Client: My target is a blue-light-activated protein from Alphaproteobacteria: MARRLAEVGPAGQGETVLIVDDEPSVRMLVTEVLEDLGYTAIEAADSVAGLKVLQSDVRIDLLVTDVGLPGGMNGRQMADAGRERRPDLKVLFITAYAENAVLGSGHLHPGMQVLTKPFVLETLASRIKDLIAET

The starting minibinder has 63 residues: PTHRERAFARARRLLRSNQRRLAGLRRAEARGEGKGDPEFAAESAKAAFNIPYLLEFLRILSQ

Here is the predicted structure of the unmutated complex.
């Protein structure tokens, strides 16, 4: 990705993405991809902070989250809790585990996808755009 | 500062942090620490995986 992931066109209509990951390098990577795509990024470092945002009135079009989060809930539990107030919430799980645990793509609700580490940045950008466009 | 300048500074800070983390873990491993400890292995893997992404990001941002 020599210049920008998507050769950024105009941002949509204020699309906002919550990124929840306790690893600061992953949060930075995802945030930069989101901003290259023209989306607003909100960062949280654990499930308590992430859920607090999901339970607020802030616009969130997509949740990007690691599964193995500190704070008492894993990323899948946090996403499920967030969908109580946001039934159409789209979710992209980023995980080091390719499958199985809670997250094989055949085991997910509609509007949820999985991206395993390591990943190509173009794939991350493509999955984010696809999920946001599903509305 | 511009968004690009902030992104560059953030990526540099994170690169240094991951390099220090990895160096510390490798020194501890050389002392015989962390053998058979999955948390030690996971922390080492995180640092080793982050560094190439951060280097590539810095290269792109410096162009």
């Amino acid at each position: 990705m020599a210049r920008r992931l998507a050769e950024v066109g105009p941002a949509g209509q204020g699309e906002t993405v919550l990124i929840v990951d306790d690893e600061p390098s992953v949060r930075m990577l995802v945030t930069e991809v989101l901003e290259d795509l023209g989306y607003t990024a909100i960062e949280a470092a654990d499930s308590v902070a992430g859920l607090k945002v999901l339970q607020s009135d802030v616009r969130i079009d997509l949740l990007v989250t690691d599964v193995g989060l500190p704070g008492g809930m894993n990323g899948r539990q946090m996403a499920d809790a967030g969908r109580e107030r946001r039934p159409d919430l789209k979710v992209l799980f980023i995980t080091a585990y390719a499958e199985n645990a809670v997250l094989g793509s055949g085991h997910l609700h509609p509007g949820m996808q999985v991206l395993t580490k390591p990943f190509v940045l173009e794939t991350l950008a493509s999955r984010i755009k696809d999920l946001i466009a599903e509305t | 500062p511009t968004h690009r300048e902030r992104a560059f500074a953030r990526a540099r800070r994170l690169l240094r942090s991951n390099q220090r983390r990895l160096a510390g873990l490798r020194r501890a491993e050389a002392r015989g620490e962390g053998k058979g400890d999955p948390e030690f292995a996971a922390e080492s893997a995180k640092a080793a995986f982050n560094i190439p992404y951060l280097l590539e990001f810095l290269r792109i941002l410096s162009q």

Where do they meet?

Consultant: Two binder helices lie across a hydrophobic patch that includes target M28, L29, P118 and L121, flanked by the target's acidic E23 and E32. None of these binders has been made or assayed; structures and outcomes alike are computed.

Client: Taking each round against the best design so far, what does A42→R do?

Consultant: The calculation favors it, so it carries forward. Neither alanine nor arginine holds a steady target contact from this spot on helix 2, so the contacts don't explain the gain.

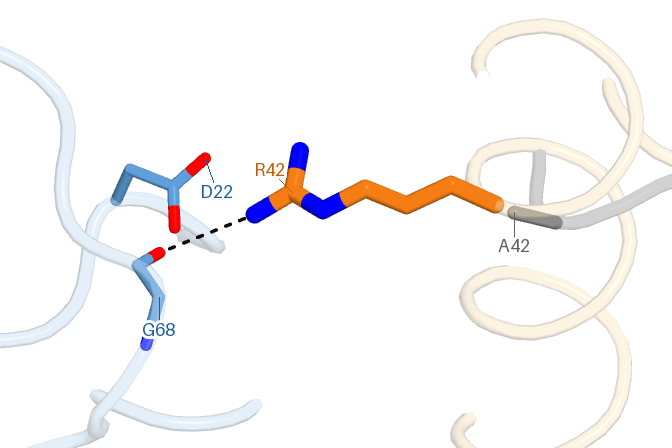
A42→R near target D22 and G68, with the old side chain gray, the new one orange and target residues blue. These views use one predicted model apiece and draw its polar contacts as dashes; the discussion ignores those that don't recur across predictions.

Client: What about L14→Y/L54→R?

Consultant: That pair is predicted to bind far worse and is dropped. Binder L14, on helix 1, rests against target P24 and M28, while L54, on helix 2, grazes target S25. The variant has no reliable placement. Bulk or charge beside the hydrophobic patch could be responsible.

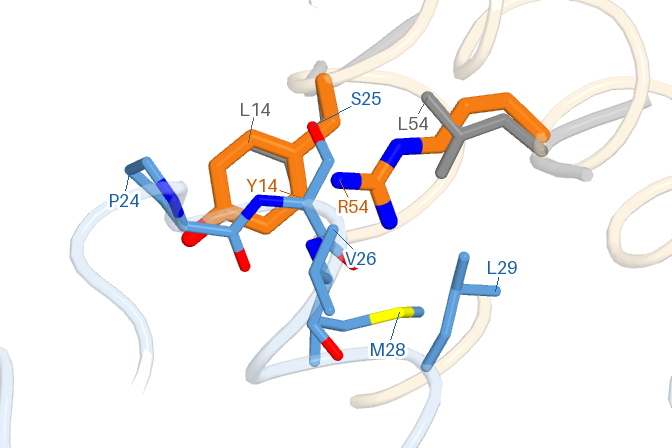
L14→Y/L54→R overlaid on the earlier pose, with target P24, S25, V26, M28 and L29.

Client: And H3→Y/R10→V, both on helix 1?

Consultant: They are strongly disfavored by the calculation, leaving the pose uncertain. Binder H3 hydrogen-bonds to target E32, and R10 lies against target M28 while forming a salt bridge with target E43. Valine lacks arginine's reach and charge, though either mutation may contribute.

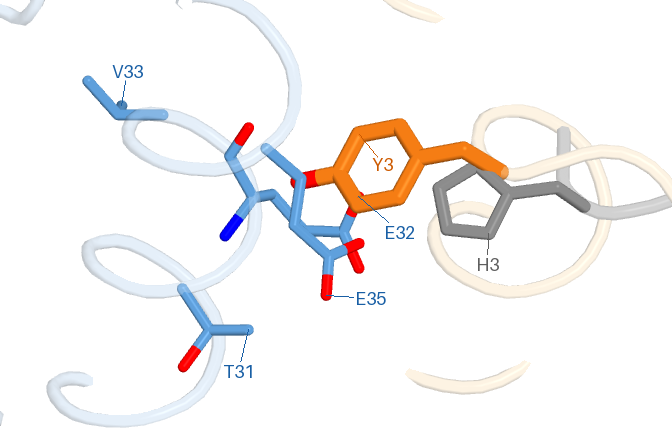
H3→Y overlaid on the earlier pose, with target T31, E32, V33 and E35.

Client: How does N50→R/Q63→Y fare?

Consultant: Predicted binding is far worse, with no dependable pose. Binder N50, on helix 2, hydrogen-bonds to target E23 and sits against S25, whereas the binder's terminal Q63 has no lasting contact. I suspect arginine is too long for that polar niche, but this round doesn't isolate it.

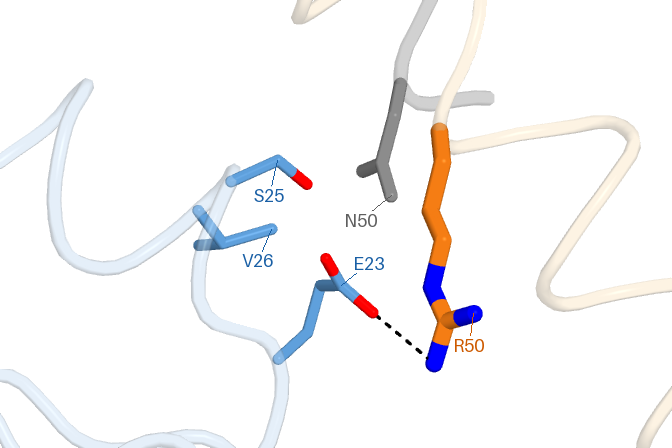
N50→R with target E23, S25 and V26.

Client: What happens with R21→L/R59→I?

Consultant: The calculation heavily disfavors it and cannot place the binder confidently. Binder R21, on helix 1, makes a salt bridge with target E23 that leucine cannot form. Binder R59, on helix 2, has no steady partner on the target, so the missing bridge is the likelier cause.

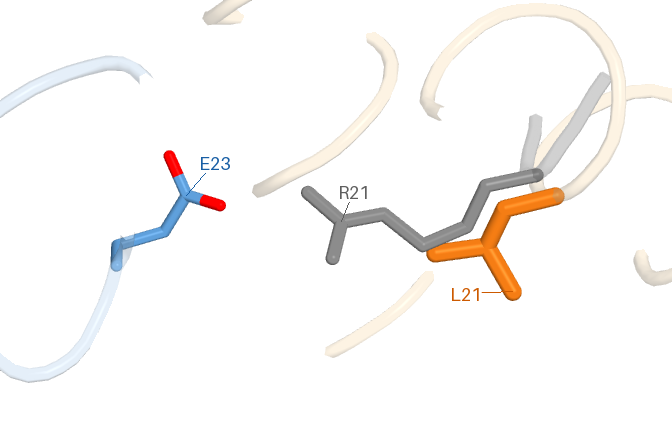
R21→L with target E23.

Client: And F49→S, on helix 2?

Consultant: Predicted binding is about the same, so F49 stays. Serine gives up the ring's contact with target K117, and binder R10 loses its salt bridge. Meanwhile, binder L54 and E56 settle against target L29 and L121 respectively, which may compensate.

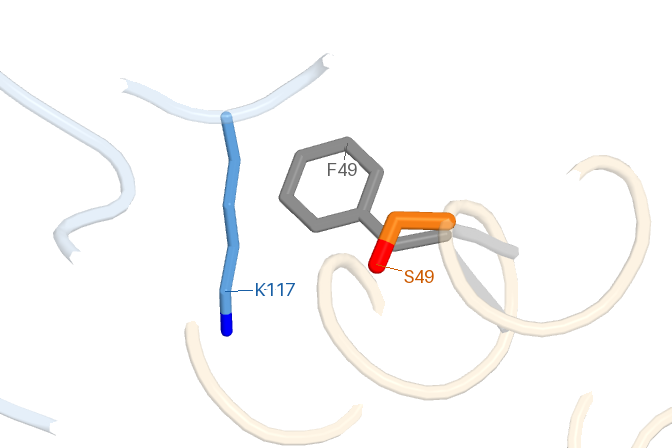
F49→S with target K117.

Client: What of A11→Q/R21→N, on helix 1?

Consultant: It is predicted to bind much worse, and no trustworthy pose emerges. Binder A11 just brushes target M28, so glutamine might crowd it. Asparagine cannot replace binder R21's salt bridge to target E23. Both rounds removing R21 suggest that the bridge matters, although each includes another mutation.

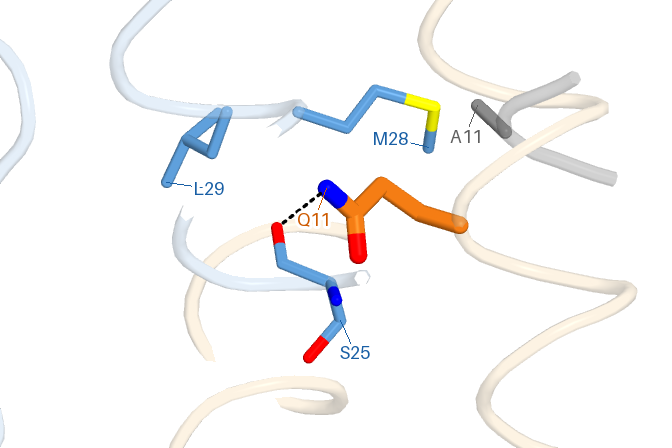
A11→Q with target S25, M28 and L29.

Client: How about L14→M/Y53→V?

Consultant: This pair is favored by the calculation, and both mutations join the best design so far. Binder M14 keeps leucine's contacts with target P24 and M28 and adds S25, perhaps because its flexible chain follows the surface. On helix 2, V53 still touches target L29 and L121 but loses tyrosine's packing and backbone hydrogen bond with target F119.

Elsewhere, binder L54 meets target L29, and binder E56 meets target V120 and hydrogen-bonds to the L121 backbone, while binder R10 loses its salt bridge. Neither mutation can take the credit alone.

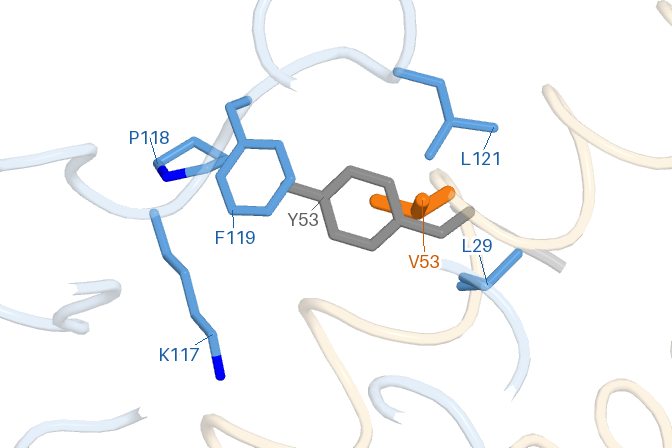
Y53→V with target L29, K117, P118, F119 and L121.

Client: What does L54→M do?

Consultant: It makes predicted binding far worse, so leucine stays. Binder L54 contacts target L29, and methionine reaches target M28 too. However, binder H3 loses its hydrogen bond to target E32, M14 its contact with target P24, and N50 its packing against target E23. The longer side chain may nudge the helices out of position.

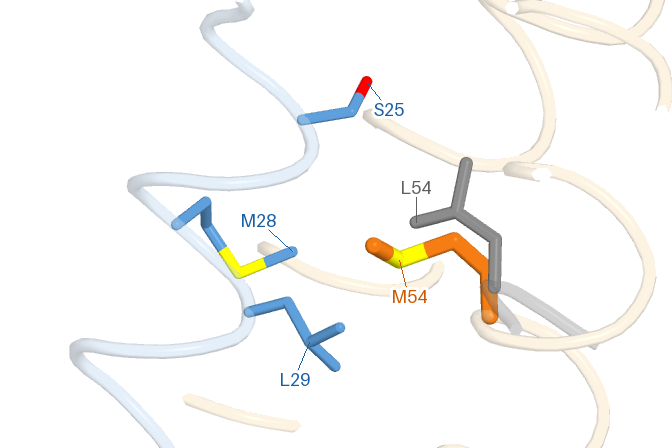
L54→M with target S25, M28 and L29.

Client: And F49→T?

Consultant: The calculation sees little difference, and it isn't adopted. Binder F49 now lies along target loop residues K117, P118 and F119; threonine keeps K117 and P118. Binder P52 and V53 gain contacts on that loop, possibly offsetting the smaller side chain, while binder E56 leaves target V120.

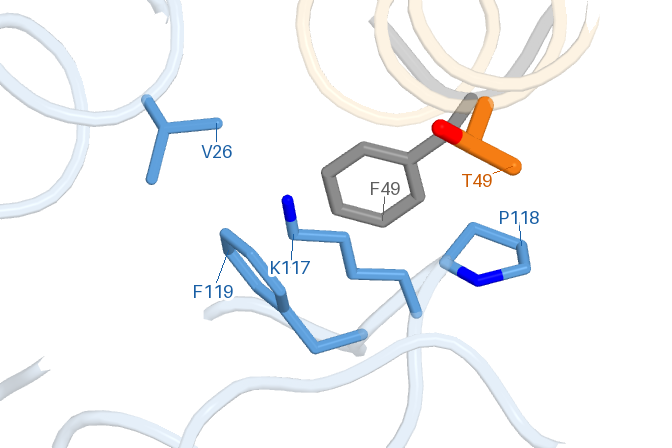
F49→T with target V26, K117, P118 and F119.

Client: What about F49→I?

Consultant: Isoleucine is strongly disfavored by the calculation. Like threonine, it keeps target K117 and P118 and loses F119, while binder V53 gains target P118 and F119. Binder N50 stops packing against target E23, but such similar contacts don't explain so different a result.

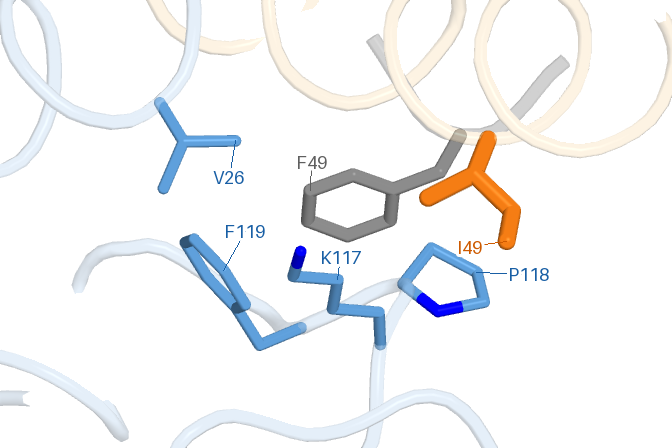
F49→I with target V26, K117, P118 and F119.

Client: And F49→P?

Consultant: That variant is predicted to bind far worse and has no reliable pose. Proline removes the ring that lies along target K117, P118 and F119. It also lacks a backbone hydrogen-bond donor, so it may distort helix 2, which already contains P52.

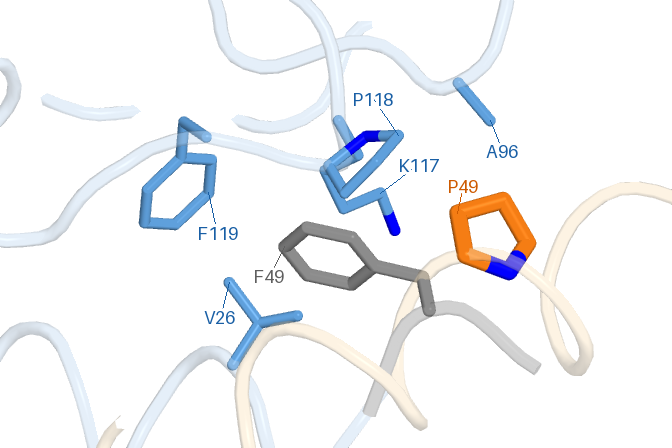
F49→P with target V26, A96, K117, P118 and F119.

Client: How does V53→M fare?

Consultant: The calculation strongly favors it, making it the best design so far. Valine contacts target L29 and L121, whereas methionine lies against target P118 and F119. Binder K46 gains a salt bridge with target E23, binder F49 trades target F119 for A96, and binder N50 loses its packing against target E23. A long, flexible hydrophobic side chain seems to suit the target loop, and may seat helix 2 better near the acidic edge.

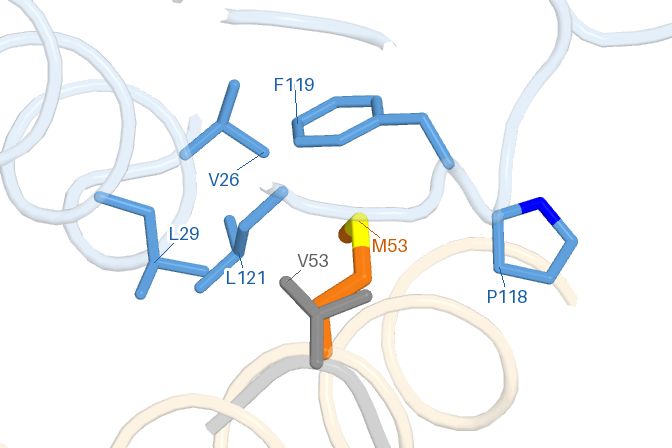
V53→M with target V26, L29, P118, F119 and L121.

Client: What happens with H3→K/M53→Y?

Consultant: Predicted binding is much worse, so H3 and M53 remain. Lysine loses histidine's hydrogen bond to target E32 and only skims E35 and D36. Tyrosine keeps target P118 and F119, adding L29 and a hydrogen bond to the F119 backbone, but binder F49 comes away from target A96, K117 and P118. The two rings may compete for that loop, though the mutations' effects can't be separated.

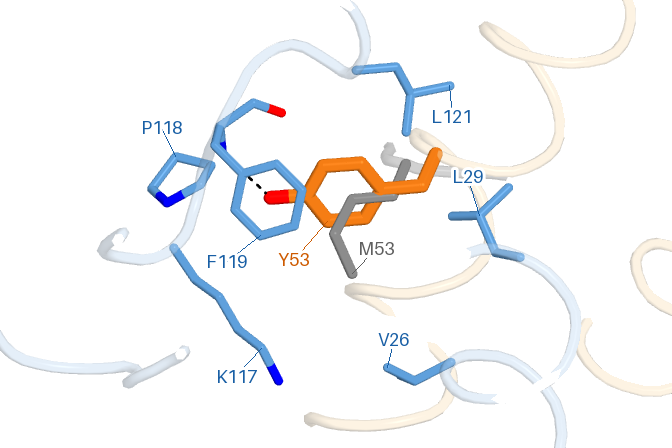
M53→Y with target V26, L29, K117, P118, F119 and L121.

Client: And R42→S?

Consultant: It is roughly neutral in the calculation, and R42 stays. Arginine has no steady contact, and serine only grazes target Y97. Binder F57 gains target L5, while binder K46 loses its salt bridge to target E23, suggesting that neither this bridge nor the arginine is essential.

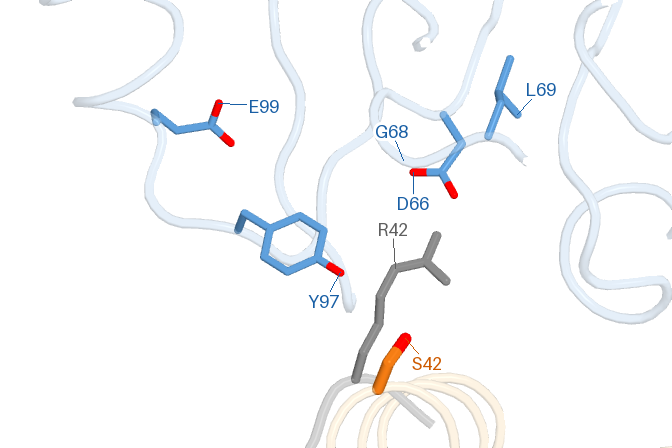
R42→S with target D66, G68, L69, Y97 and E99.

Client: What about I60→V, near the end of helix 2?

Consultant: Predicted binding hardly changes, so I60 is retained. Isoleucine touches target M1, A2 and L5, while the shorter valine reaches only A2. This rim of the interface appears tolerant of a smaller side chain.

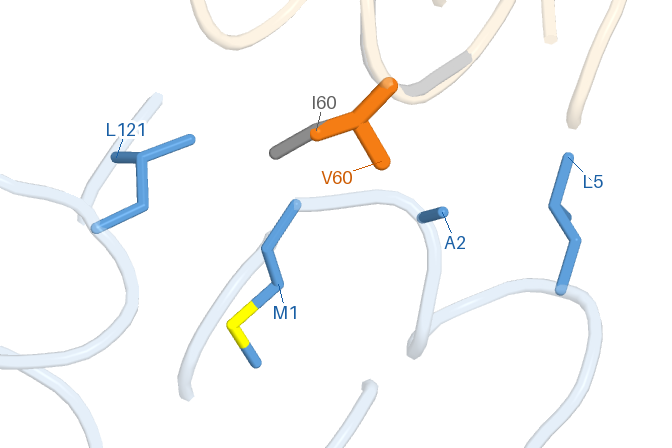
I60→V with target M1, A2, L5 and L121.

Client: And F57→Y, on the same helix?

Consultant: The calculation rates them about equal, and F57 stays. Both rings nestle against target M28, L29, E32 and L121. Tyrosine adds a hydrogen bond to target E32, whose benefit may be cancelled by the cost of taking those polar groups out of water.

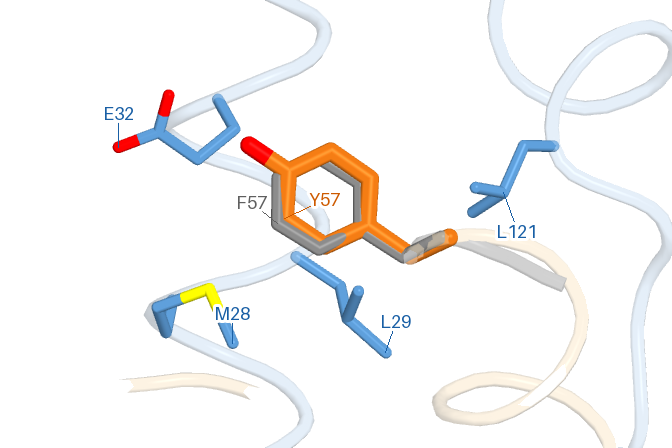
F57→Y with target M28, L29, E32 and L121.

Client: Which design comes out best overall?

Consultant: The one carrying L14→M/A42→R/Y53→M relative to the start. It is predicted to bind far better than the starting design, with a confidently modelled interface. Its sequence is: PTHRERAFARARRMLRSNQRRLAGLRRAEARGEGKGDPEFARESAKAAFNIPMLLEFLRILSQ

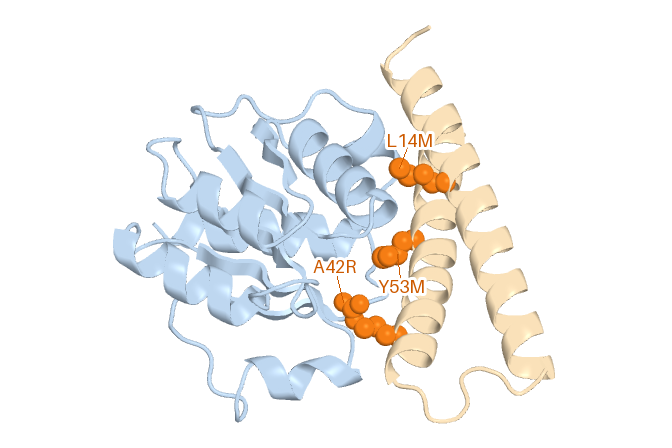
The whole final complex, with the target pale blue, the binder pale orange and side chains that differ from the start as orange spheres.

Client: So what does this target want from a binder?

Consultant: The predictions favor a hydrophobic center with polar partners around it. Binder M14, L54 and an aromatic ring at 57, either phenylalanine or tyrosine, cover the target helix around M28 and L29. Methionine at binder position 53 lies against target P118 and F119, and its advantage over valine is the clearest gain from a single mutation.

Around that center, the favored design pairs binder H3 with target E32, binder N18 with target S25, and binder R21, K46 and N50 with target E23. There is some freedom in the binder: serine serves about as well at 42, valine at 60, and threonine at 49, as does serine at 49 in an earlier design.

The predictions argue against isoleucine or proline at binder position 49 and methionine at 54. They also caution against replacing binder H3, R10, R21 or N50, enlarging A11, or putting tyrosine at 14 or arginine at 54, though that evidence comes only from paired mutations. An added contact does not by itself mean better predicted binding, so judge each mutation by what happens across the whole interface.